The target was a CopY-family transcriptional repressor from Bacteroidota, possibly a single domain of the full protein. The modelled site spanned helices, short strands and loops, including the segment near the amino terminus.

Target sequence: MEPRSLTRAEAEIMKILWQLGKAFIKDILAQMDDPKPAYTTVATFVRILEKKGIVAHNTYGNTHEFYPLISEQEYRKYEVQQLVENYFDNSVSNLVSFFMKDDNLKKSDLDDLAAFIEKNRSKS

Starting nanobody (VHH) sequence: EVQLQASGGGFVQPGGSLRLSCAASGSTFNTDFMGWFRQAPGKEREFVSAIHIIRGDISYYADSVKGRFTISRDNSKNTVYLQMNSLRAEDTATYYCAPPAAALFLNKDDYWGQGTQVTVSS

Residues are numbered sequentially along each chain, not by an antibody scheme. All structures and binding effects described here were computed, and none was measured experimentally.

## Mutant 1: N30D and P100F

N30D in CDR1 with P100F in CDR3 was predicted to disfavor binding strongly. In the starting design, the first incumbent, binder Asn30 grazed target Glu74 and binder Pro100 rested against target Leu69. The mutant could not be placed reliably. An acid near Glu74 or a bulky ring near Leu69 might have been responsible, but the two were not separated.

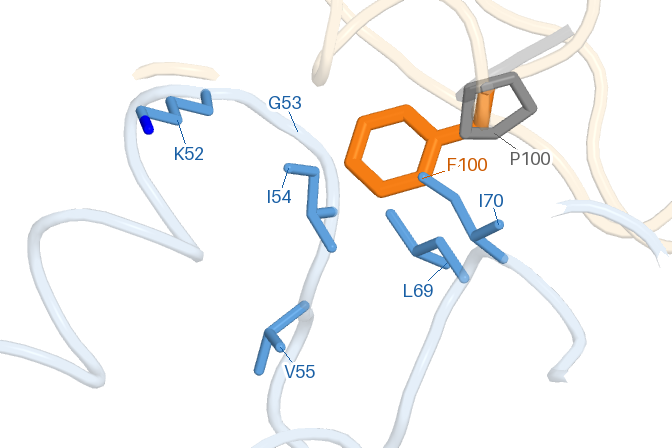
P100F, laid onto the earlier design's pose near target Gly53, Leu69 and Ile70, with the old side chain gray, the new one orange and target residues blue. Throughout, dashed lines are the polar contacts of just the one model drawn; the text counts only contacts that most of the models share.

## Mutant 2: I58L

With I58L in CDR2, recognition of the target was expected to continue essentially unaltered. Neither isomer made steady contact with the target, and a new contact between binder Phe47 and target Lys52 brought no evident benefit.

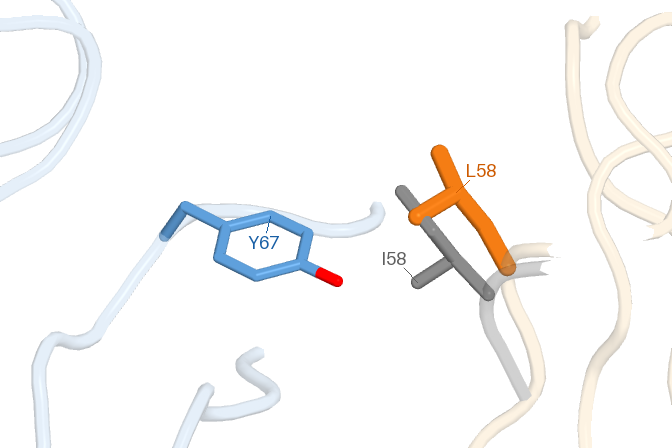
I58L beside target Tyr67.

## Mutant 3: N30G and N107K

Where N30G and N107K were made together, predicted affinity climbed. Glycine gave up the marginal contact with target Glu74, while Lys107 in CDR3 lay against target Pro3, as asparagine had. The backbone of binder Leu104 gained a hydrogen bond to target Ser5, which may have secured the loop. Neither replacement could be credited alone, and both passed into the new incumbent.

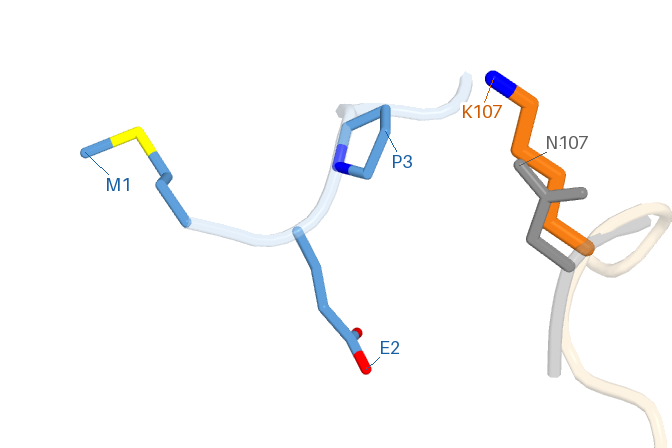
N107K beside target Met1, Glu2 and Pro3.

## Mutant 4: P100L

Following P100L, computed affinity decreased sharply relative to the incumbent. Proline had contacted target Leu69, whereas leucine left no dependable model of the complex. Since both are nonpolar, the position appeared sensitive to side-chain shape.

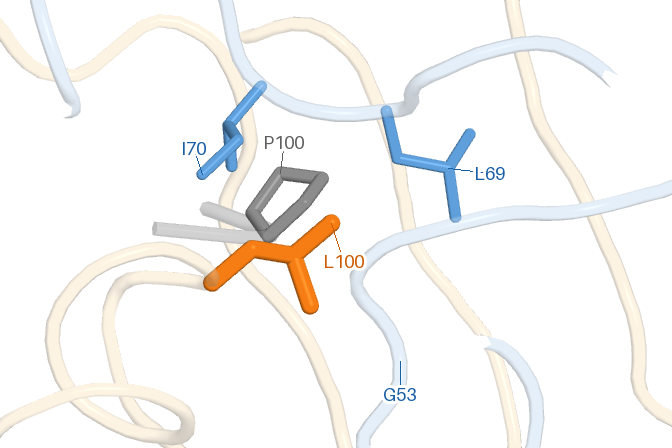
P100L near target Gly53, Leu69 and Ile70.

## Mutant 5: L104F

After L104F in CDR3, modelled binding remained comparable. Leucine had nestled against target Ile70, Tyr75 and Tyr78, with its backbone bonded to Ser5. In a shifted pose, phenylalanine instead met target Arg4, Ser5, Leu6, Lys52 and Ile54. Neighboring binder residues picked up contacts with the two tyrosines, but the salt bridge from binder Lys108 to target Glu85 disappeared. Gains and losses seemed to cancel, and leucine was retained.

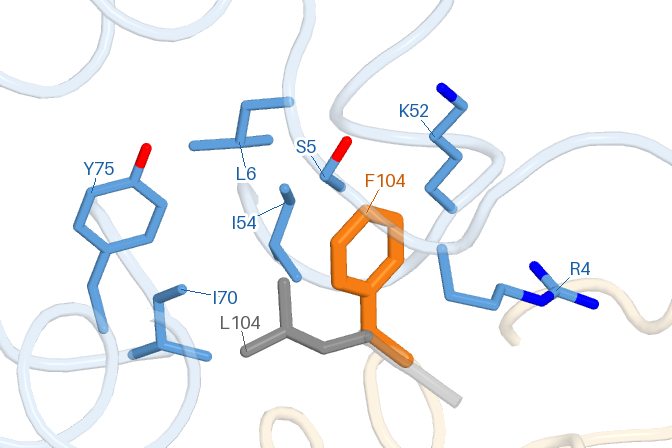
L104F among target Arg4, Ser5, Leu6, Lys52, Ile54, Ile70 and Tyr75.

## Mutant 6: G56K, S59D and F105Y

G56K and S59D in CDR2, combined with F105Y in CDR3, were predicted to favor binding. Positions 56 and 59 had no stable target contact before or after. Tyr105 kept the contact that phenylalanine had made with target Tyr78, and added a hydrogen bond to Gln81. A ring bearing a hydroxyl suits such adjacent aromatic and polar partners, a plausible but unisolated source of the gain. The triple mutant became the incumbent.

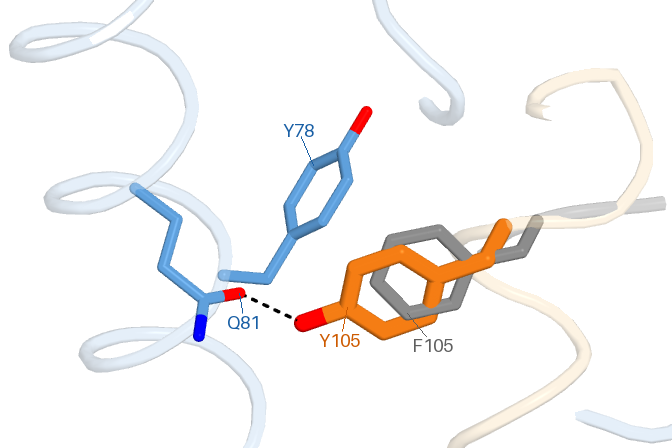
F105Y beside target Tyr78 and Gln81.

## Mutant 7: P100I

With P100I, recognition was expected to stay about the same. Isoleucine maintained the contact with target Leu69, although binder Leu104 lost touch with target Leu6. The contacts did not explain why isoleucine was tolerated when its isomer leucine was not. Proline stayed in the incumbent.

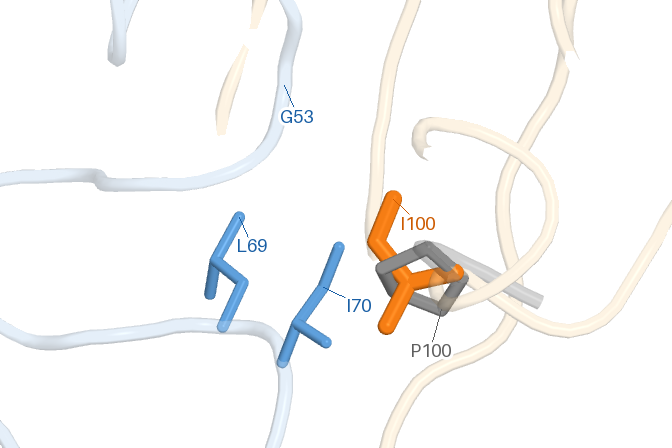
P100I near target Gly53, Leu69 and Ile70.

## Mutant 8: Y105Q and K107F

Where Y105Q and K107F were combined, predicted affinity fell steeply. Gln105 still touched target Tyr78 and hydrogen-bonded to Gln81, while position 107 moved from target Pro3 to Met1. The bond between the binder's Leu104 backbone and target Ser5 was lost, although binder Thr31 and Ala101 gained contacts with target Glu74 and Ile70, respectively. Keeping the Gln81 bond was thus insufficient; the missing ring at 105 or the lost charge at 107 may have mattered.

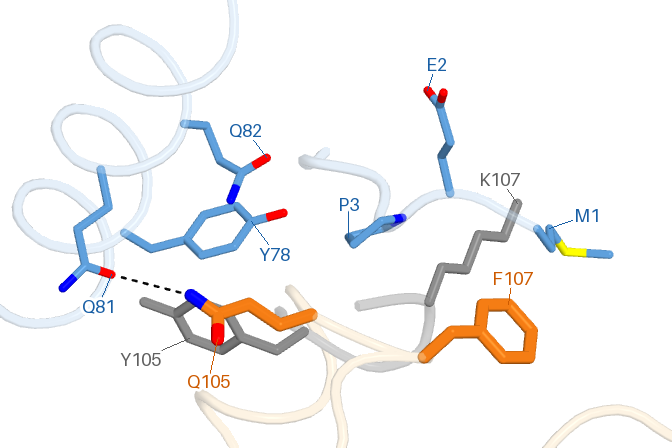
Y105Q and K107F with target Met1, Glu2, Pro3, Tyr78 and Gln81.

## Mutant 9: F33W, P100Y and K108R

Following F33W, P100Y and K108R, computed affinity dropped far below that of the incumbent. Trp33 in CDR1 reached target Tyr67 as well as Leu69. Tyr100 also kept Leu69, adding Ile70 and a hydrogen bond to the target's Gly53 backbone, and Arg108 preserved the salt bridge with Glu85. However, the pose shifted, bringing binder Arg55 near the like-charged target Lys22. Binder Phe47, Ala103 and Leu104 lost interactions with target Gly53, Ile54 and Ser5, respectively. The larger rings may have won local contacts at the expense of overall fit.

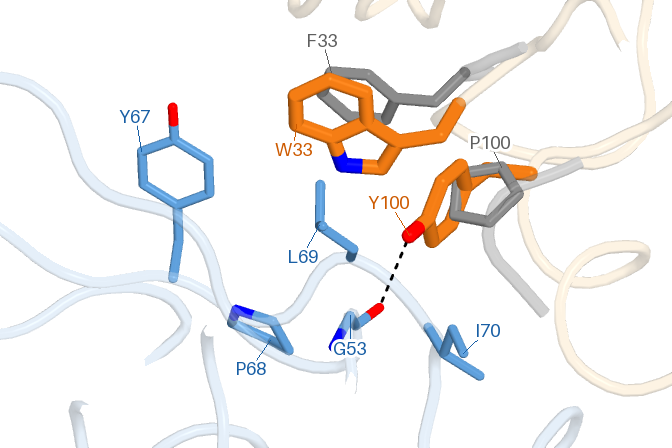
P100Y and F33W near target Gly53, Tyr67, Leu69 and Ile70.

## Mutant 10: D59S

After D59S, modelled binding was little changed. Neither residue engaged the target consistently. This reversion suggested that aspartate had contributed little to mutant 6, although it remained in the incumbent.

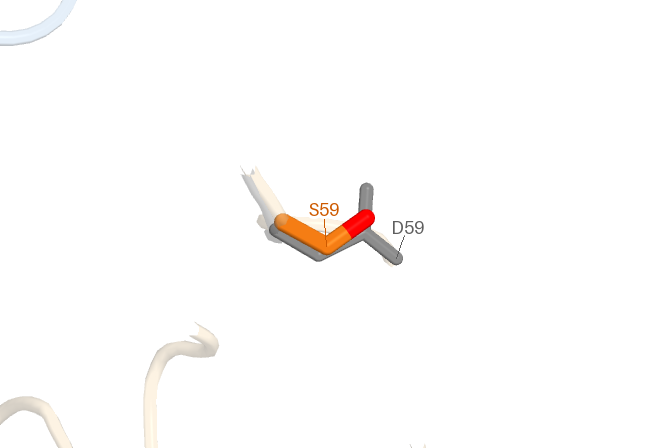
D59S, with no target residue close enough to be drawn.

## Mutant 11: A50L and L104F

A50L in CDR2 together with L104F was predicted to disfavor binding severely. Binder Ala50 had only brushed target Leu69, and Leu104 had sat among target Ser5, Leu6, Ile70, Tyr75 and Tyr78. No credible pose emerged for the mutant. Because L104F alone had been tolerated, crowding by Leu50 was a reasonable suspect, although that earlier comparison involved a different incumbent.

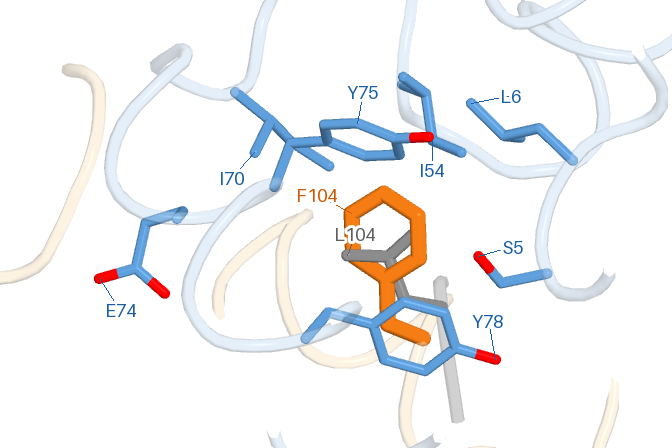
L104F near target Ser5, Leu6, Ile70, Tyr75 and Tyr78.

## Mutant 12: Y105G

With Y105G, recognition was expected to deteriorate. Glycine surrendered both target Tyr78 and Gln81, and merely skimmed Pro3 and Arg4. Binder Leu106 took over contact with Tyr78, while Lys107 left target Pro3. This single replacement indicated that the tyrosine side chain was useful and that its neighbor could not fully stand in for it.

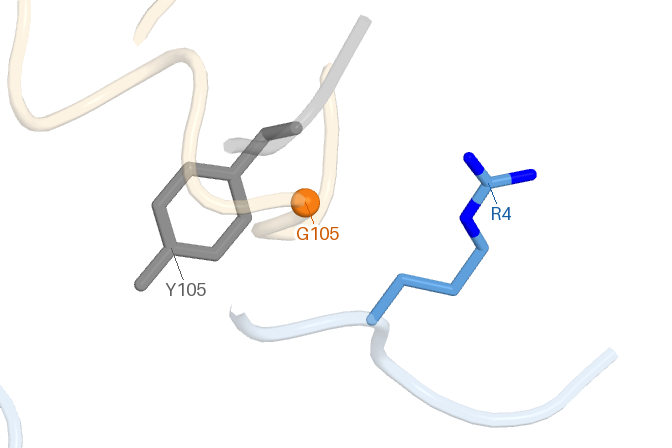
Y105G near target Arg4, with the old binder laid onto the new pose.

## Mutant 13: P100A

Where P100A was made, predicted affinity rose. Alanine still touched target Leu69, and CDR1 became more engaged: the Gly30 backbone hydrogen-bonded to target Ser71, Thr31 bonded to Glu74, and Phe33 reached Tyr67. Binder Lys107 lost its contact with target Pro3. A small side chain without proline's backbone constraint may have let the loops settle more closely. This mutant became the incumbent.

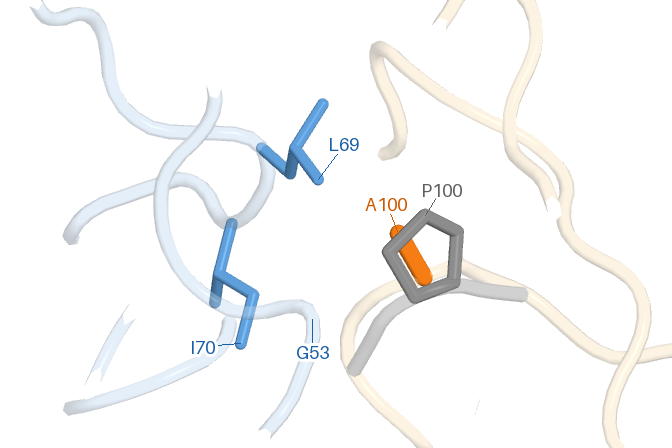
P100A near target Gly53, Leu69 and Ile70.

## Mutant 14: A100L, L104I and Y105G

Following A100L, L104I and Y105G, computed affinity decreased greatly. These positions had engaged target Leu69, the hydrophobic patch around Tyr75, and Tyr78 with Gln81, respectively; the mutant yielded no trustworthy pose. Leu100 and Gly105 had each been unfavorable alone, so little could be inferred about Ile104.

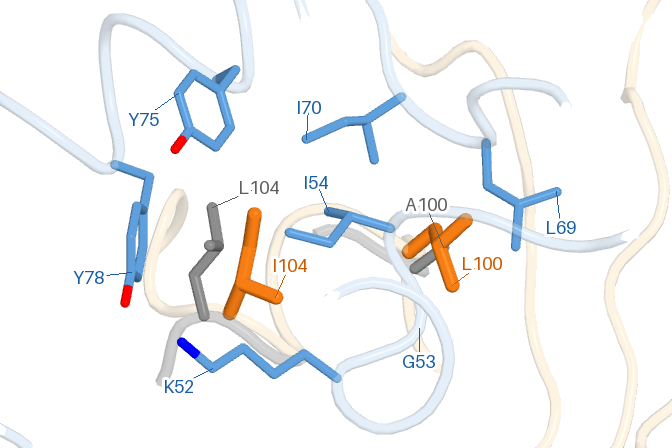
L104I and A100L near target Gly53, Leu69, Ile70, Tyr75 and Tyr78.

## Mutant 15: I58M

After I58M, modelled binding remained similar. Binder Ile58 by now lay against target Tyr67, and methionine did likewise, suggesting that either nonpolar chain served this contact. Isoleucine was kept.

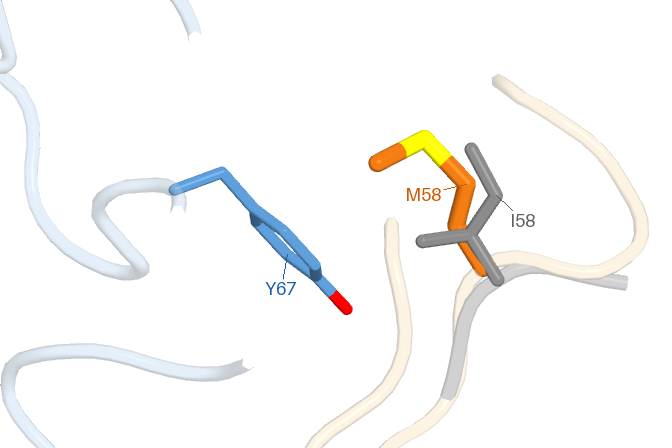
I58M beside target Tyr67.

## The final design and the target's preferences

The best design was mutant 13, carrying N30G, G56K, S59D, P100A, F105Y and N107K. Its interface was modelled with confidence, and its predicted binding was far better than that of the starting nanobody.

Final sequence: EVQLQASGGGFVQPGGSLRLSCAASGSTFGTDFMGWFRQAPGKEREFVSAIHIIRKDIDYYADSVKGRFTISRDNSKNTVYLQMNSLRAEDTATYYCAPAAAALYLKKDDYWGQGTQVTVSS

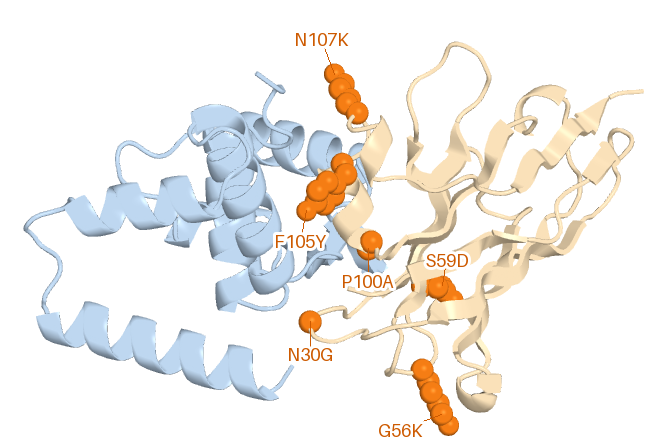
The final complex, with the target pale blue, the binder pale orange and side chains that differ from the start as orange spheres.

The predictions favored a nonpolar core around target Leu69, formed by binder Phe33, Phe47, Ala50 and Ala100. Alanine did best at position 100, with proline and isoleucine tolerated. Binder Leu104 covered the patch containing target Leu6, Ile70, Tyr75 and Tyr78, and position 105 was well served by tyrosine, whose ring and hydroxyl could engage both Tyr78 and Gln81.

Polar contacts surrounded this core: hydrogen bonds from binder Gly30, Thr31 and Tyr60 to target Ser71, Glu74 and Glu50/His57, and salt bridges from binder Glu1 and Lys108 to target Lys77 and Glu85. Binder positions 58 and 59 accepted the replacements tried. The predictions argued against leucine at 100 and glycine at 105. Less certainly, since these were tried only in combinations, they also discouraged aromatic rings at 100, added bulk at 33 or 50, and Gln105 paired with Phe107.